The target is a bacterial polymerase beta nucleotidyltransferase domain-containing protein.

Target sequence: MELKYYPADKLKEEILKILNKYLDLSKYKVFFFGSRVYGNFDDRGDVDVGIEGPEIPVEIKFKIEEELENLPILYKIDFVDFNNVDEDFKKIAKKKVEYIN

Starting minibinder sequence: MLAEFKQMQRQLILDMLEQLRRKRAGELTLREYRRLLRVKEREGKRKFEEYERAVEDLGGRVSEEEREDMLREGRRIYRIFMRAVGELMRIQ

This is the structural model for those sequences.
């Protein structure tokens, strides 16, 4: 995945730093997906971040989403818990992912 | 305008999380809990519709690109709110 105005590796580090506050990341798969990974993207569009693993309490997901929203970057992050998406969405999204952890 | 809308949606989520706490503490039945969530869901939808109208009412005061960006951001914030509602409604 490429970002025009921000190093992708730095974005990965910031995302993992936030997630690690609340989750044991050895139990999760965290990945970029969506149009930016598929190669047909608008540089001003959202950065889609997916997570798979044990169930995450809803209050924890809200805290994670809030911290991601507050990152001082131009890009907006759409954080998706793949336990809560249907199988068709999952099959399409996971055709091509870029793992962060 | 967007910052105010975002804060209102955030506050609605916090209010819903308080109802979850009350349910887990035995202070609400499942039915009462879901009823309170639906009140907040309706308020969130009403506030989003008000935001959309406010953006449209700007008219020529902003460019077409600025208006589209404001609507896109509003829809993103509302999508996050709708996901929270859905997750909280599935709790038994």
């Amino acid at each position: 995945m490429e970002l025009k105005y921000y190093p992708a590796d730095k974005l990965k580090e910031e995302i993992l730093k936030i997630l690690n506050k609340y989750l044991d990341l050895s139990k999760y798969k965290v990945f970029f997906f969506g149009s930016r990974v598929y190669g047909n993207f608008d540089d001003r569009g959202d950065v889609d971040v997916g997570i798979e693993g044990p169930e995450i309490p809803v209050e924890i997901k809200f805290k994670i989403e809030e911290e991601l929203e507050n990152l001082p970057i131009l890009y907006k992050i759409d954080f998706v818990d793949f336990n809560n998406v249907d199988e068709d969405f999952k099959k399409i999204a996971k055709k091509k992912v870029e793992y962060i952890n | 305008m967007l910052a105010e809308f975002k804060q209102m949606q955030r506050q609605l989520i916090l209010d819903m999380l308080e109802q979850l706490r009350r349910k887990r503490a035995g202070e609400l039945t499942l039915r009462e809990y879901r009823r309170l969530l639906r009140v907040k869901e309706r308020e969130g939808k009403r506030k989003f519709e008000e935001y959309e109208r406010a953006v449209e009412d700007l008219g020529g005061r902003v460019s077409e690109e600025e208006r589209e960006d404001m609507l896109r951001e509003g829809r993103r914030i509302y999508r996050i709110f709708m996901r929270a509602v859905g997750e909280l409604m599935r709790i038994q």

All structures and binding effects described here are computed predictions, not laboratory measurements.

The first trial makes the change Arg10Glu in the binder's first helix, and the predicted effect is negative. Arg10 forms a salt bridge with target Glu66, whereas the variant cannot be placed reliably on the target. Glutamate probably turns that attraction into repulsion. The starting design remains the template, the best design so far, on which each trial builds.

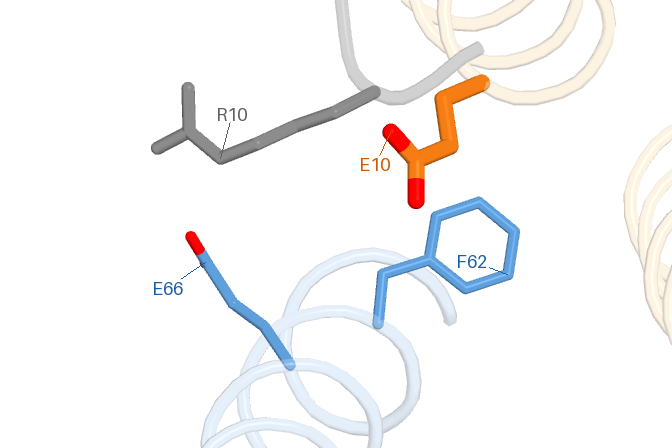
Arg10Glu beside target Phe62 and Glu66, with the old side chain gray, the new one orange and target residues blue. Only one of the repeated predictions is pictured each time, with dashes for its possible hydrogen bonds; the discussion ignores those that don't recur across predictions.

Leu20Tyr/Arg76Gln/Arg83Leu ranks lower than the template. On the binder's third helix, Arg76 pairs with target Glu69 and Arg83 with target Asp78, while Leu20 on the first helix only grazes the target. The variant has no dependable binding position. Losing the salt bridges is a plausible cause, though the changes cannot be judged separately.

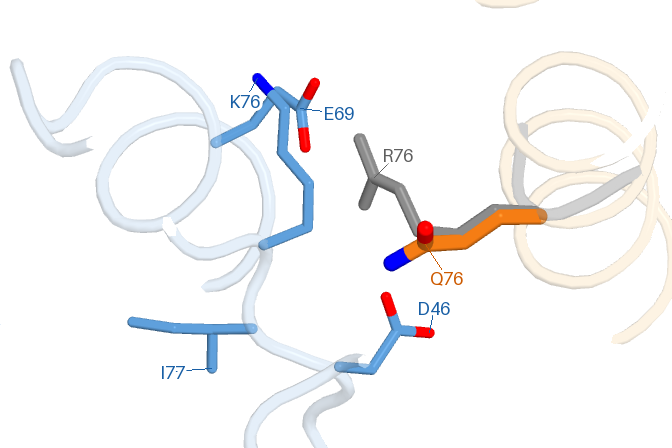
Arg76Gln, overlaid on the template's pose, near target Asp46, Glu69, Lys76 and Ile77.

Arg83Lys alone is predicted to weaken binding. Lysine keeps the positive charge that pairs with target Asp78, yet the binder's placement becomes uncertain. Charge alone seems insufficient here: arginine's longer reach and flat guanidinium group may be needed to meet the carboxylate.

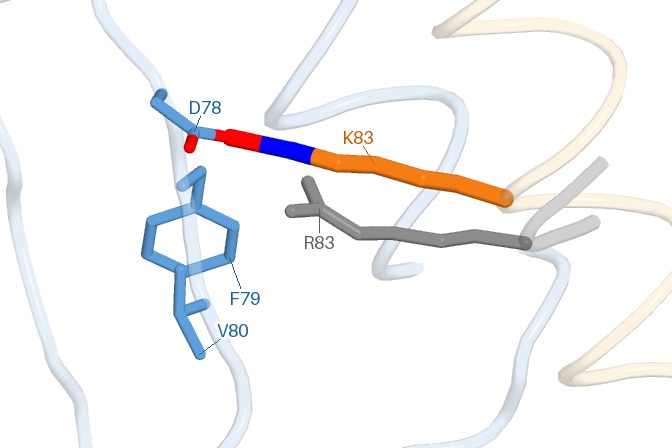
Arg83Lys with target Asp78, Phe79 and Val80.

With Glu87Asp, predicted affinity rises sharply. Like the glutamate, this third-helix aspartate rests against target Val58 and forms a salt bridge with target Lys61, but it also hydrogen-bonds to target Asn84. Being one methylene shorter, it apparently holds its carboxylate where both polar partners can reach it. Elsewhere, binder Arg10 gains contact with target Phe62, and binder Arg76 with target Asp46. This variant becomes the template.

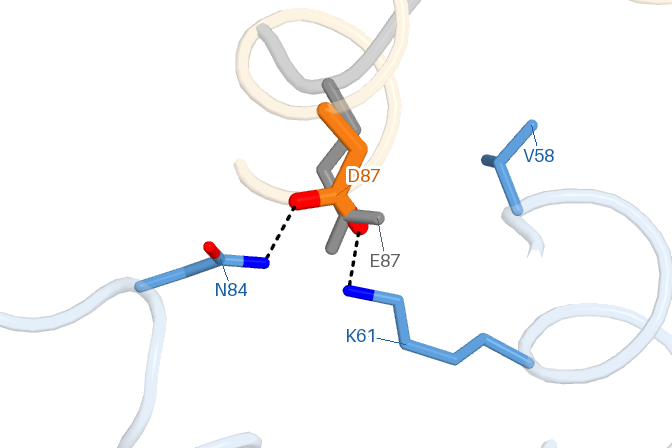
Glu87Asp with target Val58, Lys61 and Asn84.

Arg10Asn is predicted to impair binding severely. In the template, Arg10 lies against target Phe62 and Glu66 and pairs with the latter's charge. Short, neutral asparagine is unlikely to do either job, and no convincing complex emerges. Together with Arg10Glu, this suggests that the position needs a long, positive side chain.

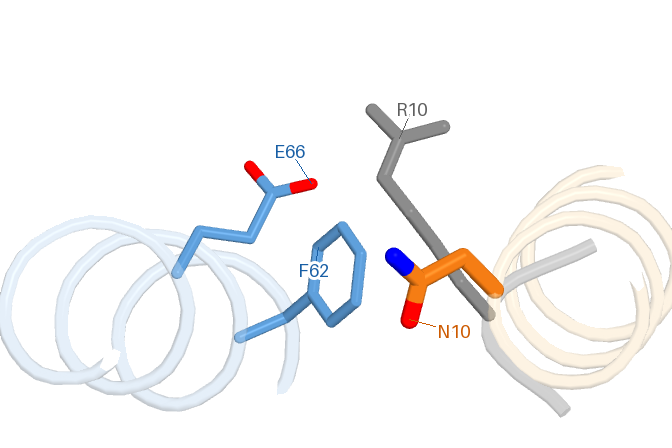
Arg10Asn with target Phe62 and Glu66.

Ile13Pro/Glu68Leu/Glu73Asp leaves predicted affinity about the same. Binder Pro13 touches target Phe62 as isoleucine does, even though proline tends to disturb helices. Binder position 68 gives up a faint contact with target Arg44. Position 73 loses contact with target Lys76 but also escapes the like charge of target Glu69, so small gains and losses may cancel. The changes are not kept.

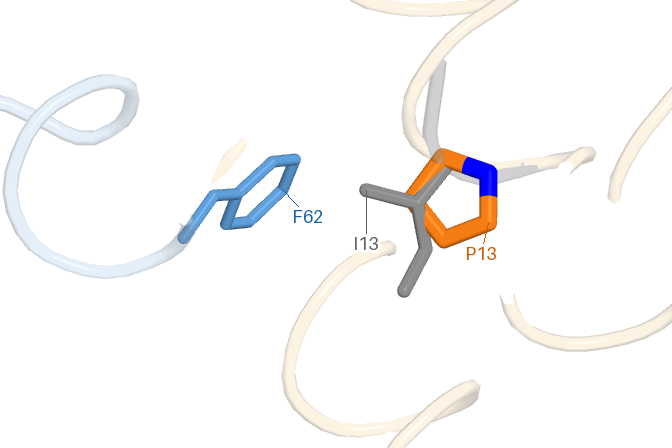
Ile13Pro with target Phe62.

The predicted effect of Ala84Phe/Leu88Phe/Arg90Lys is strongly positive. Binder Ala84 makes no consistent contact, but Phe84 reaches Val58, Lys61, Phe62 and Glu65 along a target helix. Binder Phe88 retains leucine's contact with target Val58, and Lys90 hydrogen-bonds to target Asn84, which the arginine rests against. The Phe84 ring is the likeliest contributor, since it can cover both hydrophobic residues and the carbon stems of charged ones, although this trial does not isolate it. All three changes enter the template.

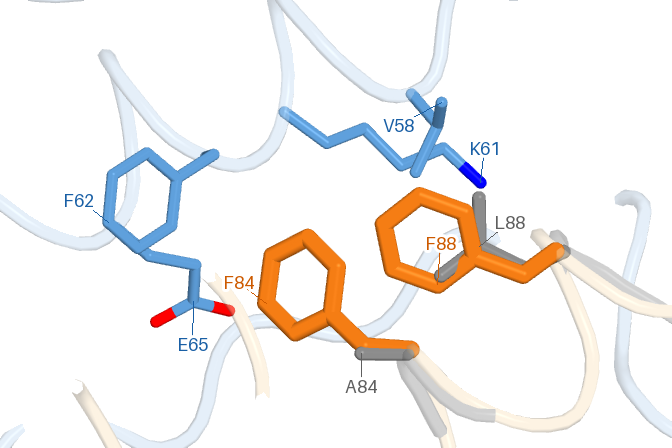
Ala84Phe and Leu88Phe with target Val58, Lys61, Phe62 and Glu65.

Arg72Thr/Arg76Gln/Asp87Trp ranks far lower. In the template, binder Arg72 hydrogen-bonds to the backbone of target Arg44, and binder Arg76 to that of target Ile77 while also pairing with target Glu69. Tryptophan at binder position 87 cannot replace the salt bridge to target Lys61 and may be too bulky. Any of these could matter, and the variant's placement is too uncertain to tell.

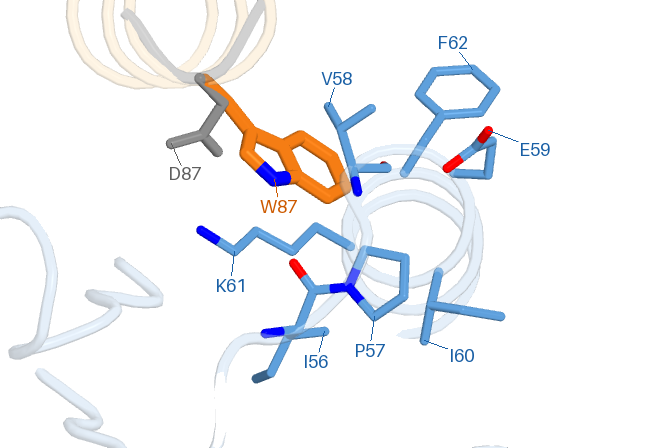
Asp87Trp, overlaid on the template's pose, beside the target stretch from Ile56 to Phe62.

Predicted affinity falls steeply with Arg79Lys/Ile80Trp/Asp87Thr. Binder Arg79 bridges target Asp46 and Asp78, whereas lysine holds neither. Binder Thr87 still touches target Val58 but lacks aspartate's links to target Lys61 and Asn84. A new hydrogen bond from binder Trp80 to target Glu65 appears too little to offset these losses.

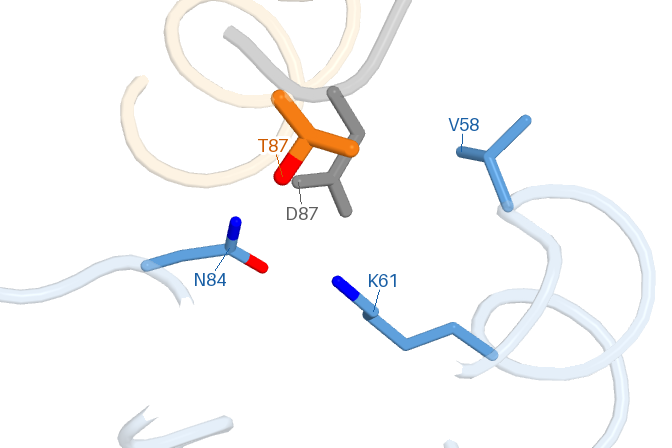
Asp87Thr with target Val58, Lys61 and Asn84.

Leu17Phe ranks about level with the template. On the binder's first helix, the ring keeps leucine's contacts with target Glu59 and Phe62 and extends to target Val58. Binder Arg83 also gains a hydrogen bond to the backbone of target Phe79. Added contacts do not always improve a prediction, and the template keeps its leucine.

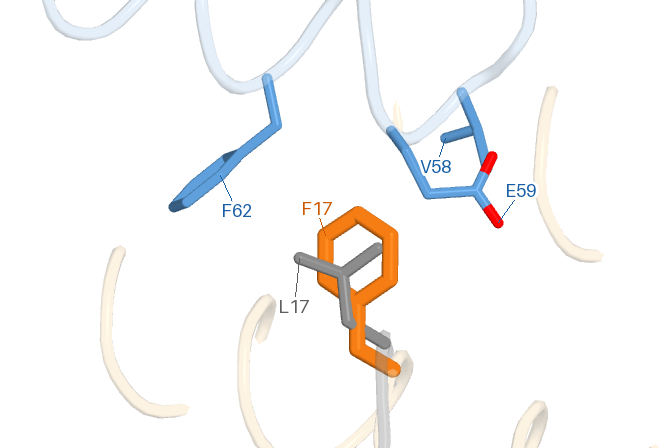
Leu17Phe with target Val58, Glu59 and Phe62.

Leu20Ala/Arg76Pro/Asp87Lys is predicted to weaken binding greatly. No trustworthy complex results, so the explanation rests on the template. Proline removes binder Arg76's salt bridge and hydrogen bond and may kink the third helix. Binder Lys87 would put a positive charge beside target Lys61, where aspartate supplies a complementary one.

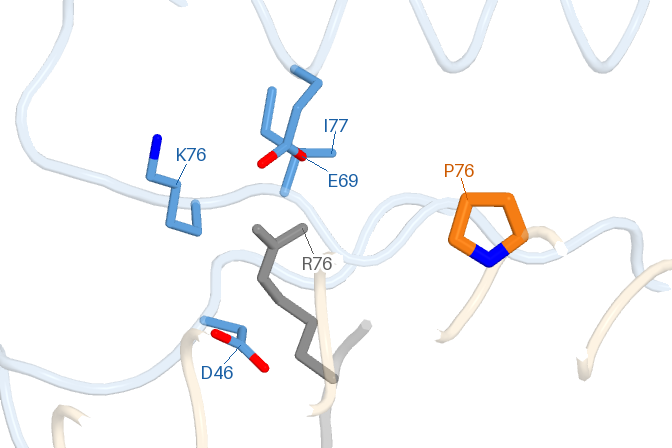
Arg76Pro, overlaid on the template's pose, near target Asp46, Glu69, Lys76 and Ile77.

For Arg10Phe/Glu73Gln/Ile80Val, the predicted effect is strongly negative. The binder shifts on the target: its Phe10 lies against target Val58, Glu59 and Phe62, and its Val80 meets target Phe62, Glu65 and Glu69. Arginine's salt bridge to target Glu66 is gone, and binder Lys6 leaves target Glu69 to pair with Glu66 instead. The new hydrophobic contacts seem a poor exchange for the original arrangement of charges.

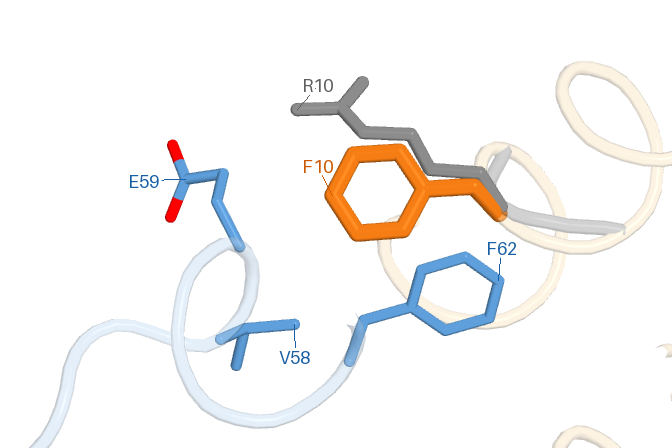
Arg10Phe, with the template overlaid on the new pose, near target Val58, Glu59 and Phe62.

Arg24Glu/Asp69Glu/Phe84Met is predicted to impair binding. Each change removes something. Binder position 24 loses its salt bridge to target Glu59, and position 69 loses its bridge to target Arg44 despite staying acidic. Of the target residues under the Phe84 ring, methionine retains only Phe62. This fits a preference for a broad aromatic side chain, though the lost bridges could also explain the result.

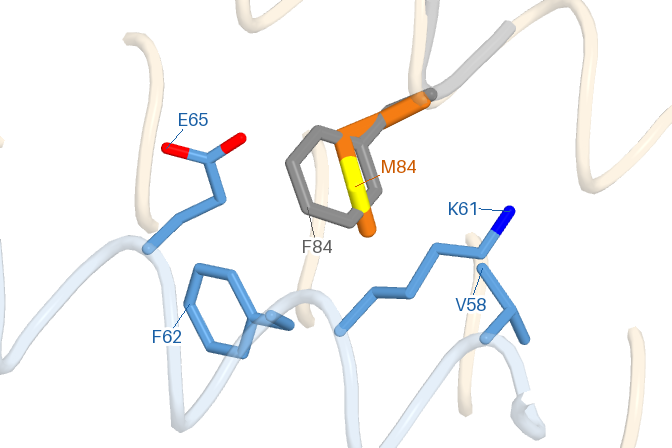
Phe84Met with target Val58, Lys61, Phe62 and Glu65.

With Leu14Val/Arg76Glu/Ile77Leu, the design ranks far lower. Binder Val14 still touches target Phe62, and position 77 loses only a marginal contact. Binder Glu76, however, gives up all of arginine's interactions and brings a negative charge near target Asp46, which also loses its bridge to binder Arg79. The charge reversal is therefore the most likely cause.

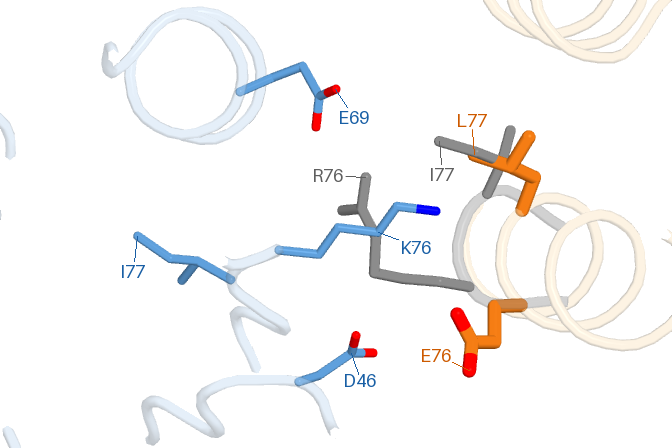
Arg76Glu and Ile77Leu with target Asp46, Glu69, Lys76 and Ile77.

Leu2Thr/Leu17Phe/Lys90Arg is predicted to strengthen binding. Binder position 2 makes no lasting target contact before or after, and Phe17 again adds target Val58. The restored binder Arg90 both lies against target Asn84 and hydrogen-bonds to it, although it sits near the like charge of target Lys61. Since Leu17Phe alone is neutral, the gain presumably involves the other changes or the combination; the contacts do not settle which. This variant becomes the template.

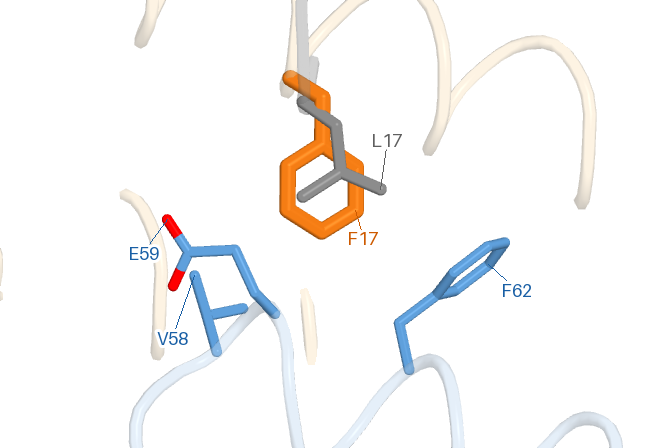
Leu17Phe with target Val58, Glu59 and Phe62.

Predicted affinity falls with Leu14Ile/Arg79Ile/Ile91Val. Binder Ile79 cannot form arginine's salt bridges to target Asp46 and Asp78. Binder Ile14 only brushes target Phe62, where leucine sits more closely, and Val91 loses a slight contact with target Val58. The missing bridges probably matter most, though looser packing may contribute. The template is retained.

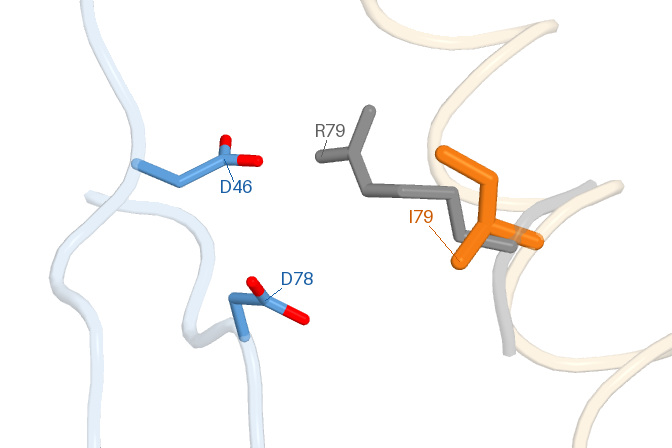
Arg79Ile with target Asp46 and Asp78.

The best design overall carries Leu2Thr/Leu17Phe/Ala84Phe/Glu87Asp/Leu88Phe. It ranks far higher than the starting design, and its interface is predicted with confidence.

Final sequence: MTAEFKQMQRQLILDMFEQLRRKRAGELTLREYRRLLRVKEREGKRKFEEYERAVEDLGGRVSEEEREDMLREGRRIYRIFMRFVGDFMRIQ

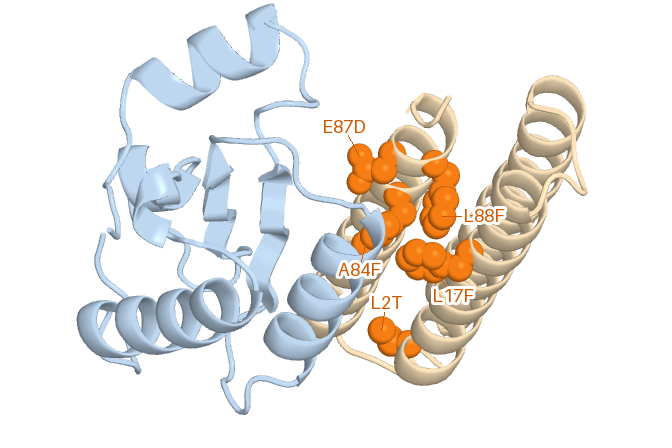
The final complex, with the target pale blue, the binder pale orange and side chains that differ from the start shown as orange spheres.

The predictions favor a binder that covers the target's hydrophobic patch at Val58 and Phe62 and surrounds it with well-placed charges. On the binder, Phe84 spans that patch, supported by Ile13, Leu14, Phe17 and Phe88. An aromatic ring appears best at position 84, while leucine and phenylalanine perform similarly at 17. The clearest single preference is for a short acid at binder position 87, where aspartate engages both target Lys61 and Asn84.

The target's acidic residues are best met by binder arginines: Arg10 for Glu66, Arg76 for Glu69, Arg79 for Asp46 and Asp78, and Arg83 for Asp78. Single changes support this at positions 10 and 83, while the evidence at 76 and 79 comes from combinations. The predictions disfavor neutralizing or reversing these charges, or treating lysine as an equivalent of arginine at 79 or 83. Variants with a bulky, neutral or positive residue at 87 also rank far lower, though each carries other changes. Added hydrophobic contact fares best when the surrounding salt bridges stay intact.